The target was toxin HigB-1.

Target sequence: MIKTFSDKSTKEFWDTGKSQRMPPANLRKASKKKLAMLNSATRLEDLRIPRGNRLEELHHDRRGQHSIAINDQFRVCFVWRDGDAYDVEITDYH

Starting binder sequence: QNEDDEDSEETRREYVAAFLMILRRKGLRGPAALREVTEFARQVFGDLDESFRLVVARAARAIAAQ

Backbone model:
Amino acid sequence: MIKTFSDKSTKEFWDTGKSQRMPPANLRKASKKKLAMLNSATRLEDLRIPRGNRLEELHHDRRGQHSIAINDQFRVCFVWRDGDAYDVEITDYH
Amino acid sequence: QNEDDEDSEETRREYVAAFLMILRRKGLRGPAALREVTEFARQVFGDLDESFRLVVARAARAIAAQ
């Protein structure tokens, strides 16, 4: 379940469906699907399906985070802890 | 890939598999499992989307076969 956001634009989008900057308007439907799946997951392994999520553990300056893809350029980044997602953020990640 | 691939039958089957895996972990069966998969599908697709209806129908058949 999603517990916290690290980005106000991502939180506004999740709460209202509106986005000024993130996600871009053409990605709103896909972004909602990915956030909804993240909210429904109870284990990190739940996010390996659909395979298009390309679930990834992040490194370096994002060590301790994971991501799932919205498309080839944008991802949802998060910290997974005790069955919940924290610090959720949609970011441009190429 | 265009956005229509997100609504493909293969993608819908993958969502069904993911939802059923979550339900099995929760020990949910029958009517309780159907209620939960319907909520998962509504969150993912929205209740006005054809994919919502197709995912729920496929998942309901899988639950009934258990």

Every structure and binding outcome described here was computed, and none was measured.

With Tyr15Val, Arg25Lys and Lys26Tyr together, the first mutant was predicted to bind far less avidly than the starting design. All three swaps lay in helix 1. Binder Tyr15 had rested against target Met37 and Pro50, while Lys26 had only grazed target Thr42. Binder Arg25 had formed a salt bridge with target Asp46, hydrogen-bonded to Thr42 and lain against Arg43 despite their shared charge. The mutant could not be placed reliably, and no single swap could be blamed. Still, valine lacks tyrosine's reach, and lysine keeps arginine's charge without its flat array of hydrogen-bond donors. The starting design remained the parent sequence.

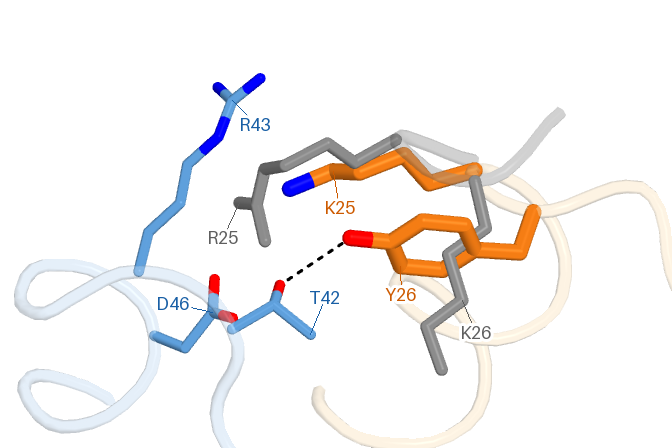
Arg25Lys and Lys26Tyr near target Thr42, Arg43 and Asp46, with old side chains in gray, new ones in orange and target residues in blue. These views use one predicted model apiece and draw its polar contacts as dashes; the text follows the consensus of the predictions, so the two can differ.

Next came Phe45Glu, in helix 2. Relative to the parent sequence, predicted affinity was lowered. The phenylalanine had leaned on target Lys33, but the glutamate found no lasting partner, and binder Asp49 lost its salt bridge to target Lys29. New contacts elsewhere, with target Ala36, Ser40 and Thr42, did not compensate. A lysine offers a hydrocarbon stem as well as a charge, and the stem may have mattered more here.

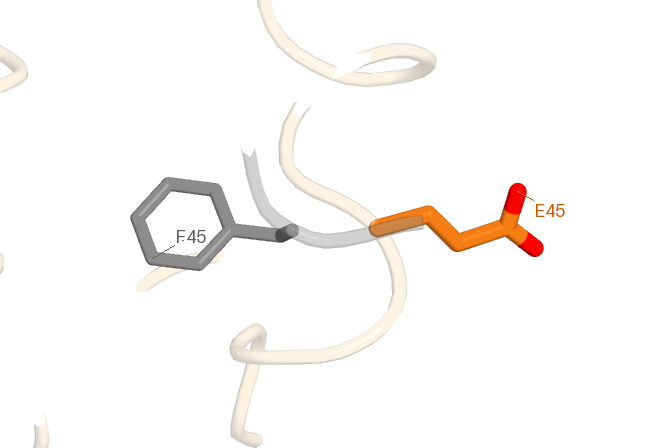
Phe45Glu, with the old binder laid onto the new pose and no target residue close enough to draw.

After Glu3Tyr and Tyr15Phe, the binder showed a loss in computed affinity relative to the parent sequence. Glu3, in the binder's opening loop, had made no stable contact, whereas Tyr15 had covered target Met37 and Pro50. Phenylalanine keeps that ring and drops only the hydroxyl, so the hydroxyl may have been useful. With a second swap present and no trustworthy pose, that stayed a guess.

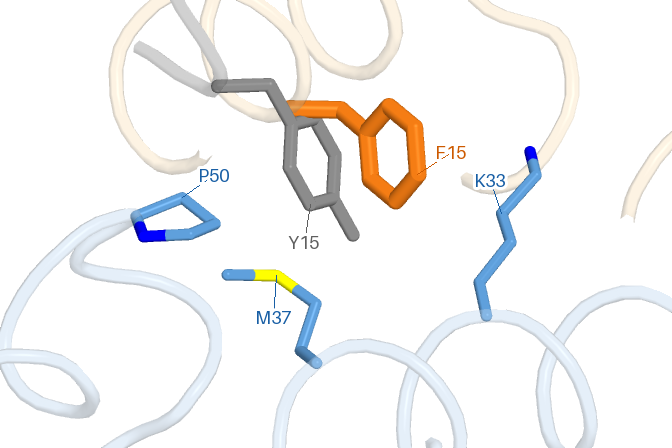
Tyr15Phe beside target Lys33, Met37 and Pro50.

Thr11Glu and Gln43Leu made the design a tighter binder than the parent sequence, as modelled. Position 11, in helix 1, had no consistent target contact before or after. In helix 2, Gln43 had hydrogen-bonded to target Ser40, and the leucine instead settled against target Lys32 and Lys33, presumably on their nonpolar stems. The binder shifted, bringing its Tyr15 to target Lys34 and its Ala18 to target Pro50, while its Phe45 and Asp49 lost their partners. The leucine looked the likelier cause, but neither swap was tested alone. Both were carried forward.

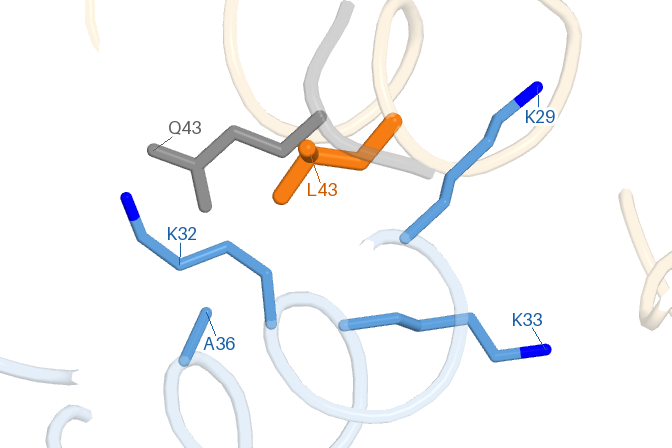
Gln43Leu among target Lys29, Lys32, Lys33 and Ala36, with the old binder laid onto the new pose.

With Ile22Thr, the binder was expected to hold the target much less avidly than the new parent sequence did. This helix 1 isoleucine had fitted against target Ser40, Ala41 and Asp46, and the mutant had no dependable binding pose. Threonine is also branched at its beta carbon but is smaller and polar, which suggested that the site favored a nonpolar side chain despite its polar neighbors.

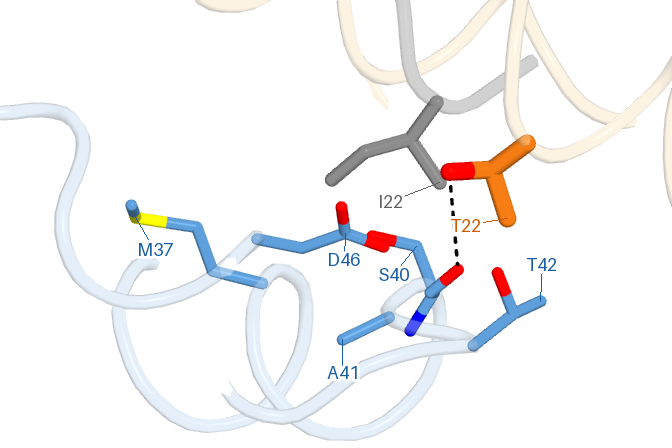
Ile22Thr with target Met37, Ser40, Ala41, Thr42 and Asp46.

Then came Ala18Met, also in helix 1. Predicted affinity was raised over the parent sequence. The alanine had reached only target Pro50, while the methionine spread across Met37, Asp46, Ile49 and Pro50, apparently filling a largely nonpolar hollow. The pose moved again. Binder Glu14 gained a hydrogen bond to the backbone of target Arg51, binder Met21 met target Ile49, and binder Phe40 met target Ser40, although hydrogen bonds to target Lys34 and Ser40 were given up. This mutant became the parent sequence.

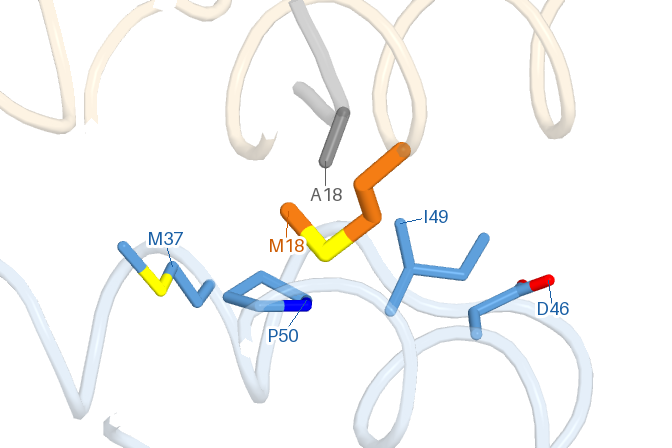
Ala18Met with target Met37, Asp46, Ile49 and Pro50.

After Met21Arg and Ile22Val, the binder showed a large loss in predicted affinity against the parent sequence. In helix 1, Arg21 traded the methionine's contact with target Ile49 for a salt bridge to target Asp46. The shorter Val22 kept target Ser40 but no longer reached Asp46, and binder Met18 left target Ile49 and picked up Ala41. The salt bridge apparently did not repay the disturbed packing, though the two swaps could not be separated here.

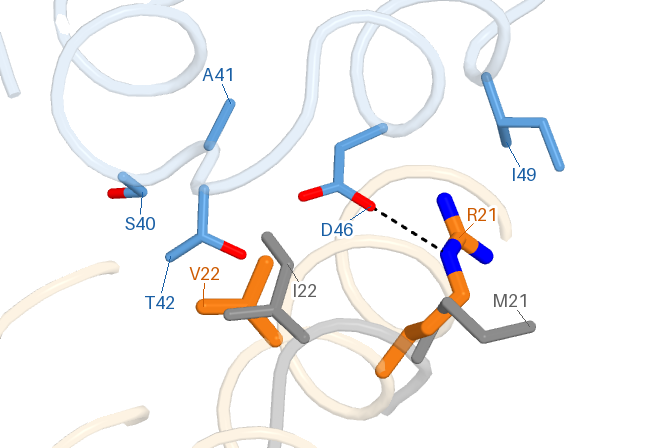
Met21Arg and Ile22Val near target Ser40, Ala41, Thr42, Asp46 and Ile49.

Glu3Pro with Met21Arg gave a looser binder than the parent sequence, by prediction. The proline, in the opening loop, picked up a contact with target Asn26. This time the arginine formed no salt bridge and merely brushed target Asp46 and Ile49. Both mutants carrying Arg21 had thus lost ground, consistent with a charged side chain being a poor cover for target Ile49.

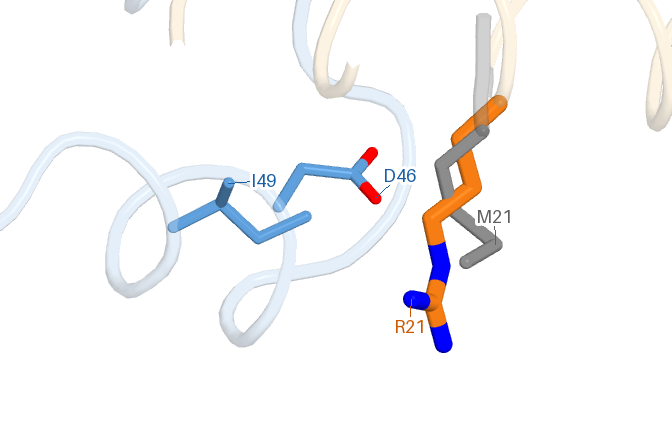
Met21Arg beside target Asp46 and Ile49.

With Glu14Leu, the binder was computed to bind far less avidly than the parent sequence. The helix 1 glutamate had lain against target Pro50 and held Arg51 by both a salt bridge and a backbone hydrogen bond. Leucine could make neither polar interaction and only skimmed target Ile49 and Pro50. The pose slid, costing binder Met18, Met21 and Phe40 some packing and putting binder Glu6 near the like-charged target Asp72. The glutamate seemed to anchor its helix in register.

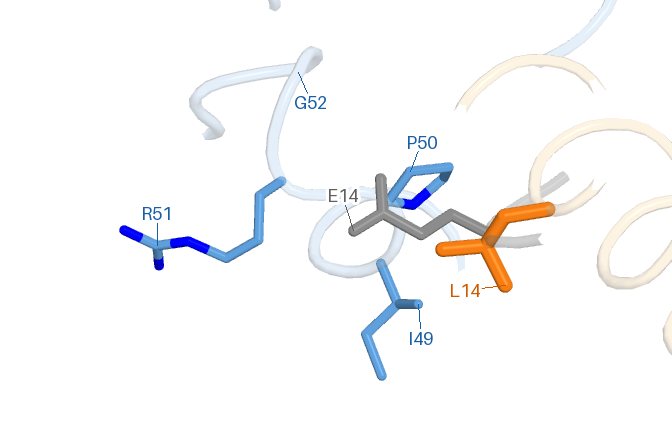
Glu14Leu with target Ile49, Pro50, Arg51 and Gly52.

The following mutant carried Arg42Val, in helix 2. Its modelled affinity was sharply lowered relative to the parent sequence. The arginine had made only glancing contact with target Lys32, and the valine made none that lasted. The salt bridge from binder Asp49 to target Lys29, which had returned in the parent sequence, disappeared. These contacts hardly explained so large a drop, though valine's poor helix propensity may have contributed.

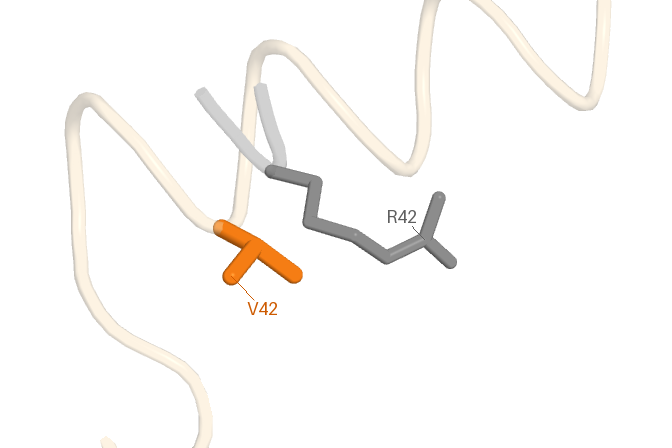
Arg42Val, with no target residue near enough to be drawn.

After Met21Tyr, the binder showed a predicted loss in affinity relative to the parent sequence. Tyrosine sat against target Ile49 just as methionine had, so the contacts offered no explanation. Perhaps a flexible, nonpolar chain fitted that surface better than a rigid ring with a polar tip.

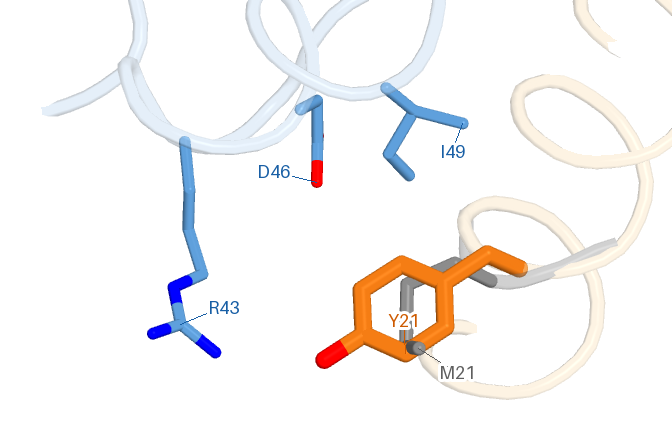
Met21Tyr near target Arg43, Asp46 and Ile49.

Ile22Val, Val44Ala and Arg53Asn together were predicted to make a tighter binder than the parent sequence. Binder Val22 kept target Asp46 and let go of Ser40, while binder Met18 added target Ala41 without leaving Ile49. In helix 2, Val44 had pressed on target Lys33, Ala36 and Met37, whereas the alanine scarcely reached Lys32, Lys33 and Ala36. Position 53, in helix 3, had no persistent target contact either way. Trimming two side chains may have let the helices seat better, but no swap could be credited alone. Valine was evidently acceptable at position 22 in this company, unlike in its pairing with Arg21. All three swaps entered the parent sequence.

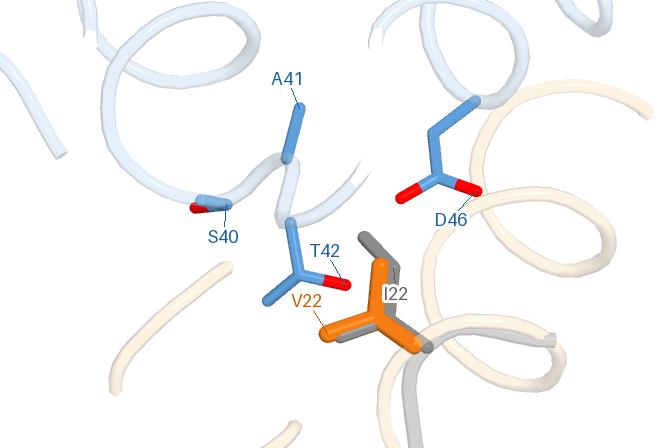
Ile22Val with target Ser40, Ala41, Thr42 and Asp46.

With Met18Ala, a return to the starting residue, the binder was expected to bind far less avidly than the parent sequence. Methionine had spanned target Met37, Ala41, Asp46, Ile49 and Pro50, and alanine retained only Ile49. Binder Glu10 and Glu14 also lost their hold on target Arg51. This mirrored the earlier swap and suggested that filling the hollow supported the neighboring salt bridges too.

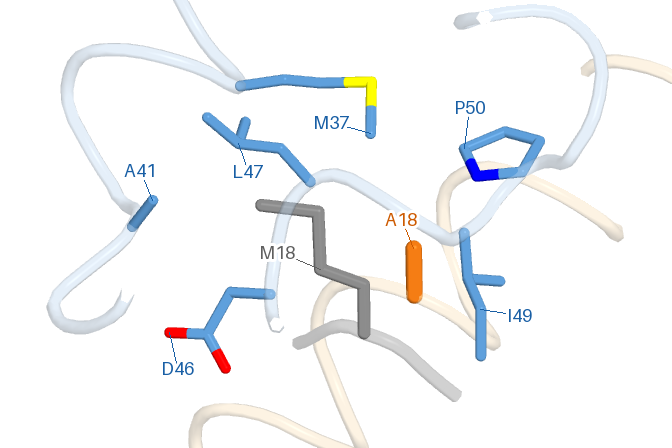
Met18Ala among target Met37, Ala41, Asp46, Leu47, Ile49 and Pro50.

Ala17Ile changed the adjacent position in helix 1. Computed affinity was neither appreciably raised nor lowered relative to the parent sequence. Isoleucine turned a marginal contact with target Ile49 into a fuller one, but binder Met18 and Met21 already covered that residue, perhaps leaving little to gain. The swap was not kept.

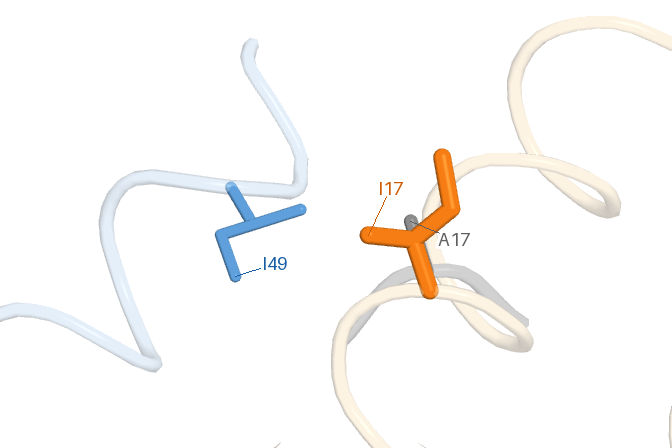
Ala17Ile beside target Ile49.

After Glu6Arg, Met18Ile and Leu43Ile, the binder showed a steep loss in modelled affinity relative to the parent sequence. Loop position 6 had no steady partner in either form, and Ile43 preserved leucine's contacts with target Trp14 and Ala36. Binder Ile18 kept target Met37, Ile49 and Pro50 but fell short of Ala41 and Asp46. Binder Glu14 lost its salt bridge to target Arg51, and binder Tyr15 lost a hydrogen bond to target Lys33 and its contact with Pro50. The shorter, branched residue at 18 was the natural suspect, though it was not isolated.

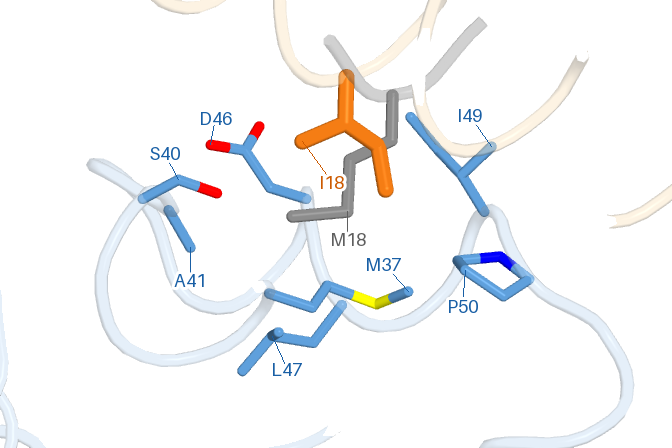
Met18Ile with target Met37, Ser40, Ala41, Asp46, Leu47, Ile49 and Pro50.

Arg25Trp and Ala44Gln made for a far looser binder than the parent sequence, as predicted. Tryptophan could not reproduce the arginine's salt bridge to target Asp46, and probably not its hydrogen bond to Thr42. Glutamine put a longer, polar chain where alanine had lightly touched target Lys32, Lys33 and Ala36. No convincing pose emerged, so either swap or both could have been responsible.

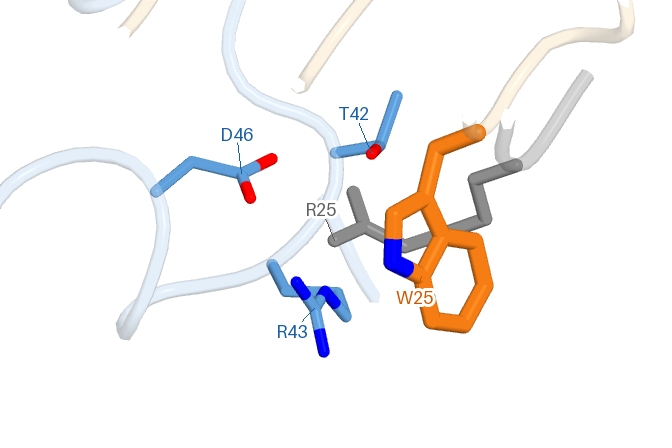
Arg25Trp near target Thr42, Arg43 and Asp46.

The best design overall carried Thr11Glu, Ala18Met, Ile22Val, Gln43Leu, Val44Ala and Arg53Asn. It was predicted to bind far better than the starting design, with a confidently modelled interface.

Final binder sequence: QNEDDEDSEEERREYVAMFLMVLRRKGLRGPAALREVTEFARLAFGDLDESFNLVVARAARAIAAQ

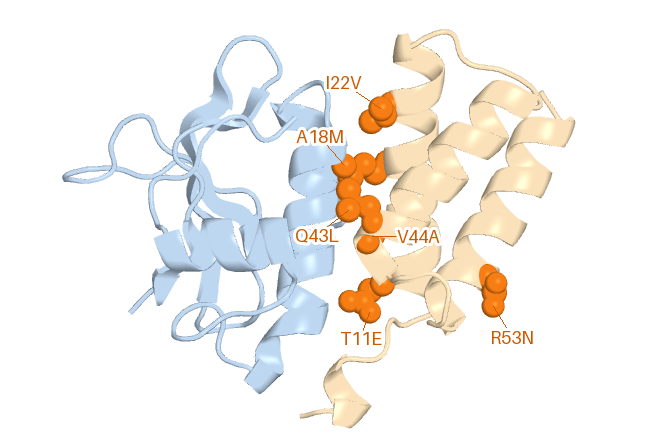
The whole final complex, with the target in pale blue, the binder in pale orange and the side chains that differ from the start as orange spheres.

Taken together, the predictions favored a binder whose helix 1 offered a nonpolar center flanked by charges. At the center, they preferred a long, flexible methionine at 18, reaching across target Met37, Ala41, Asp46, Ile49 and Pro50. Around it went tyrosine at 15, methionine at 21 and a nonpolar valine or isoleucine at 22. On one flank, binder Glu10 and Glu14 held target Arg51, and on the other, binder Arg25 held target Asp46 and Thr42. Helix 2 added nonpolar support, with Phe40 on target Ser40, Leu43 on target Trp14 and Ala36, and Phe45 on target Lys33, while alanine sufficed at 44. In the binder's loops, Asp7 and Asp49 paired with target Lys33 and Lys29, respectively.

Among single swaps in the binder, the predictions disfavored shrinking 18, replacing the acid at 14 with leucine, and placing tyrosine at 21, threonine at 22, valine at 42 or glutamate at 45. Less directly, combined swaps argued against arginine at 21, isoleucine at 18 and replacing Tyr15 or Arg25.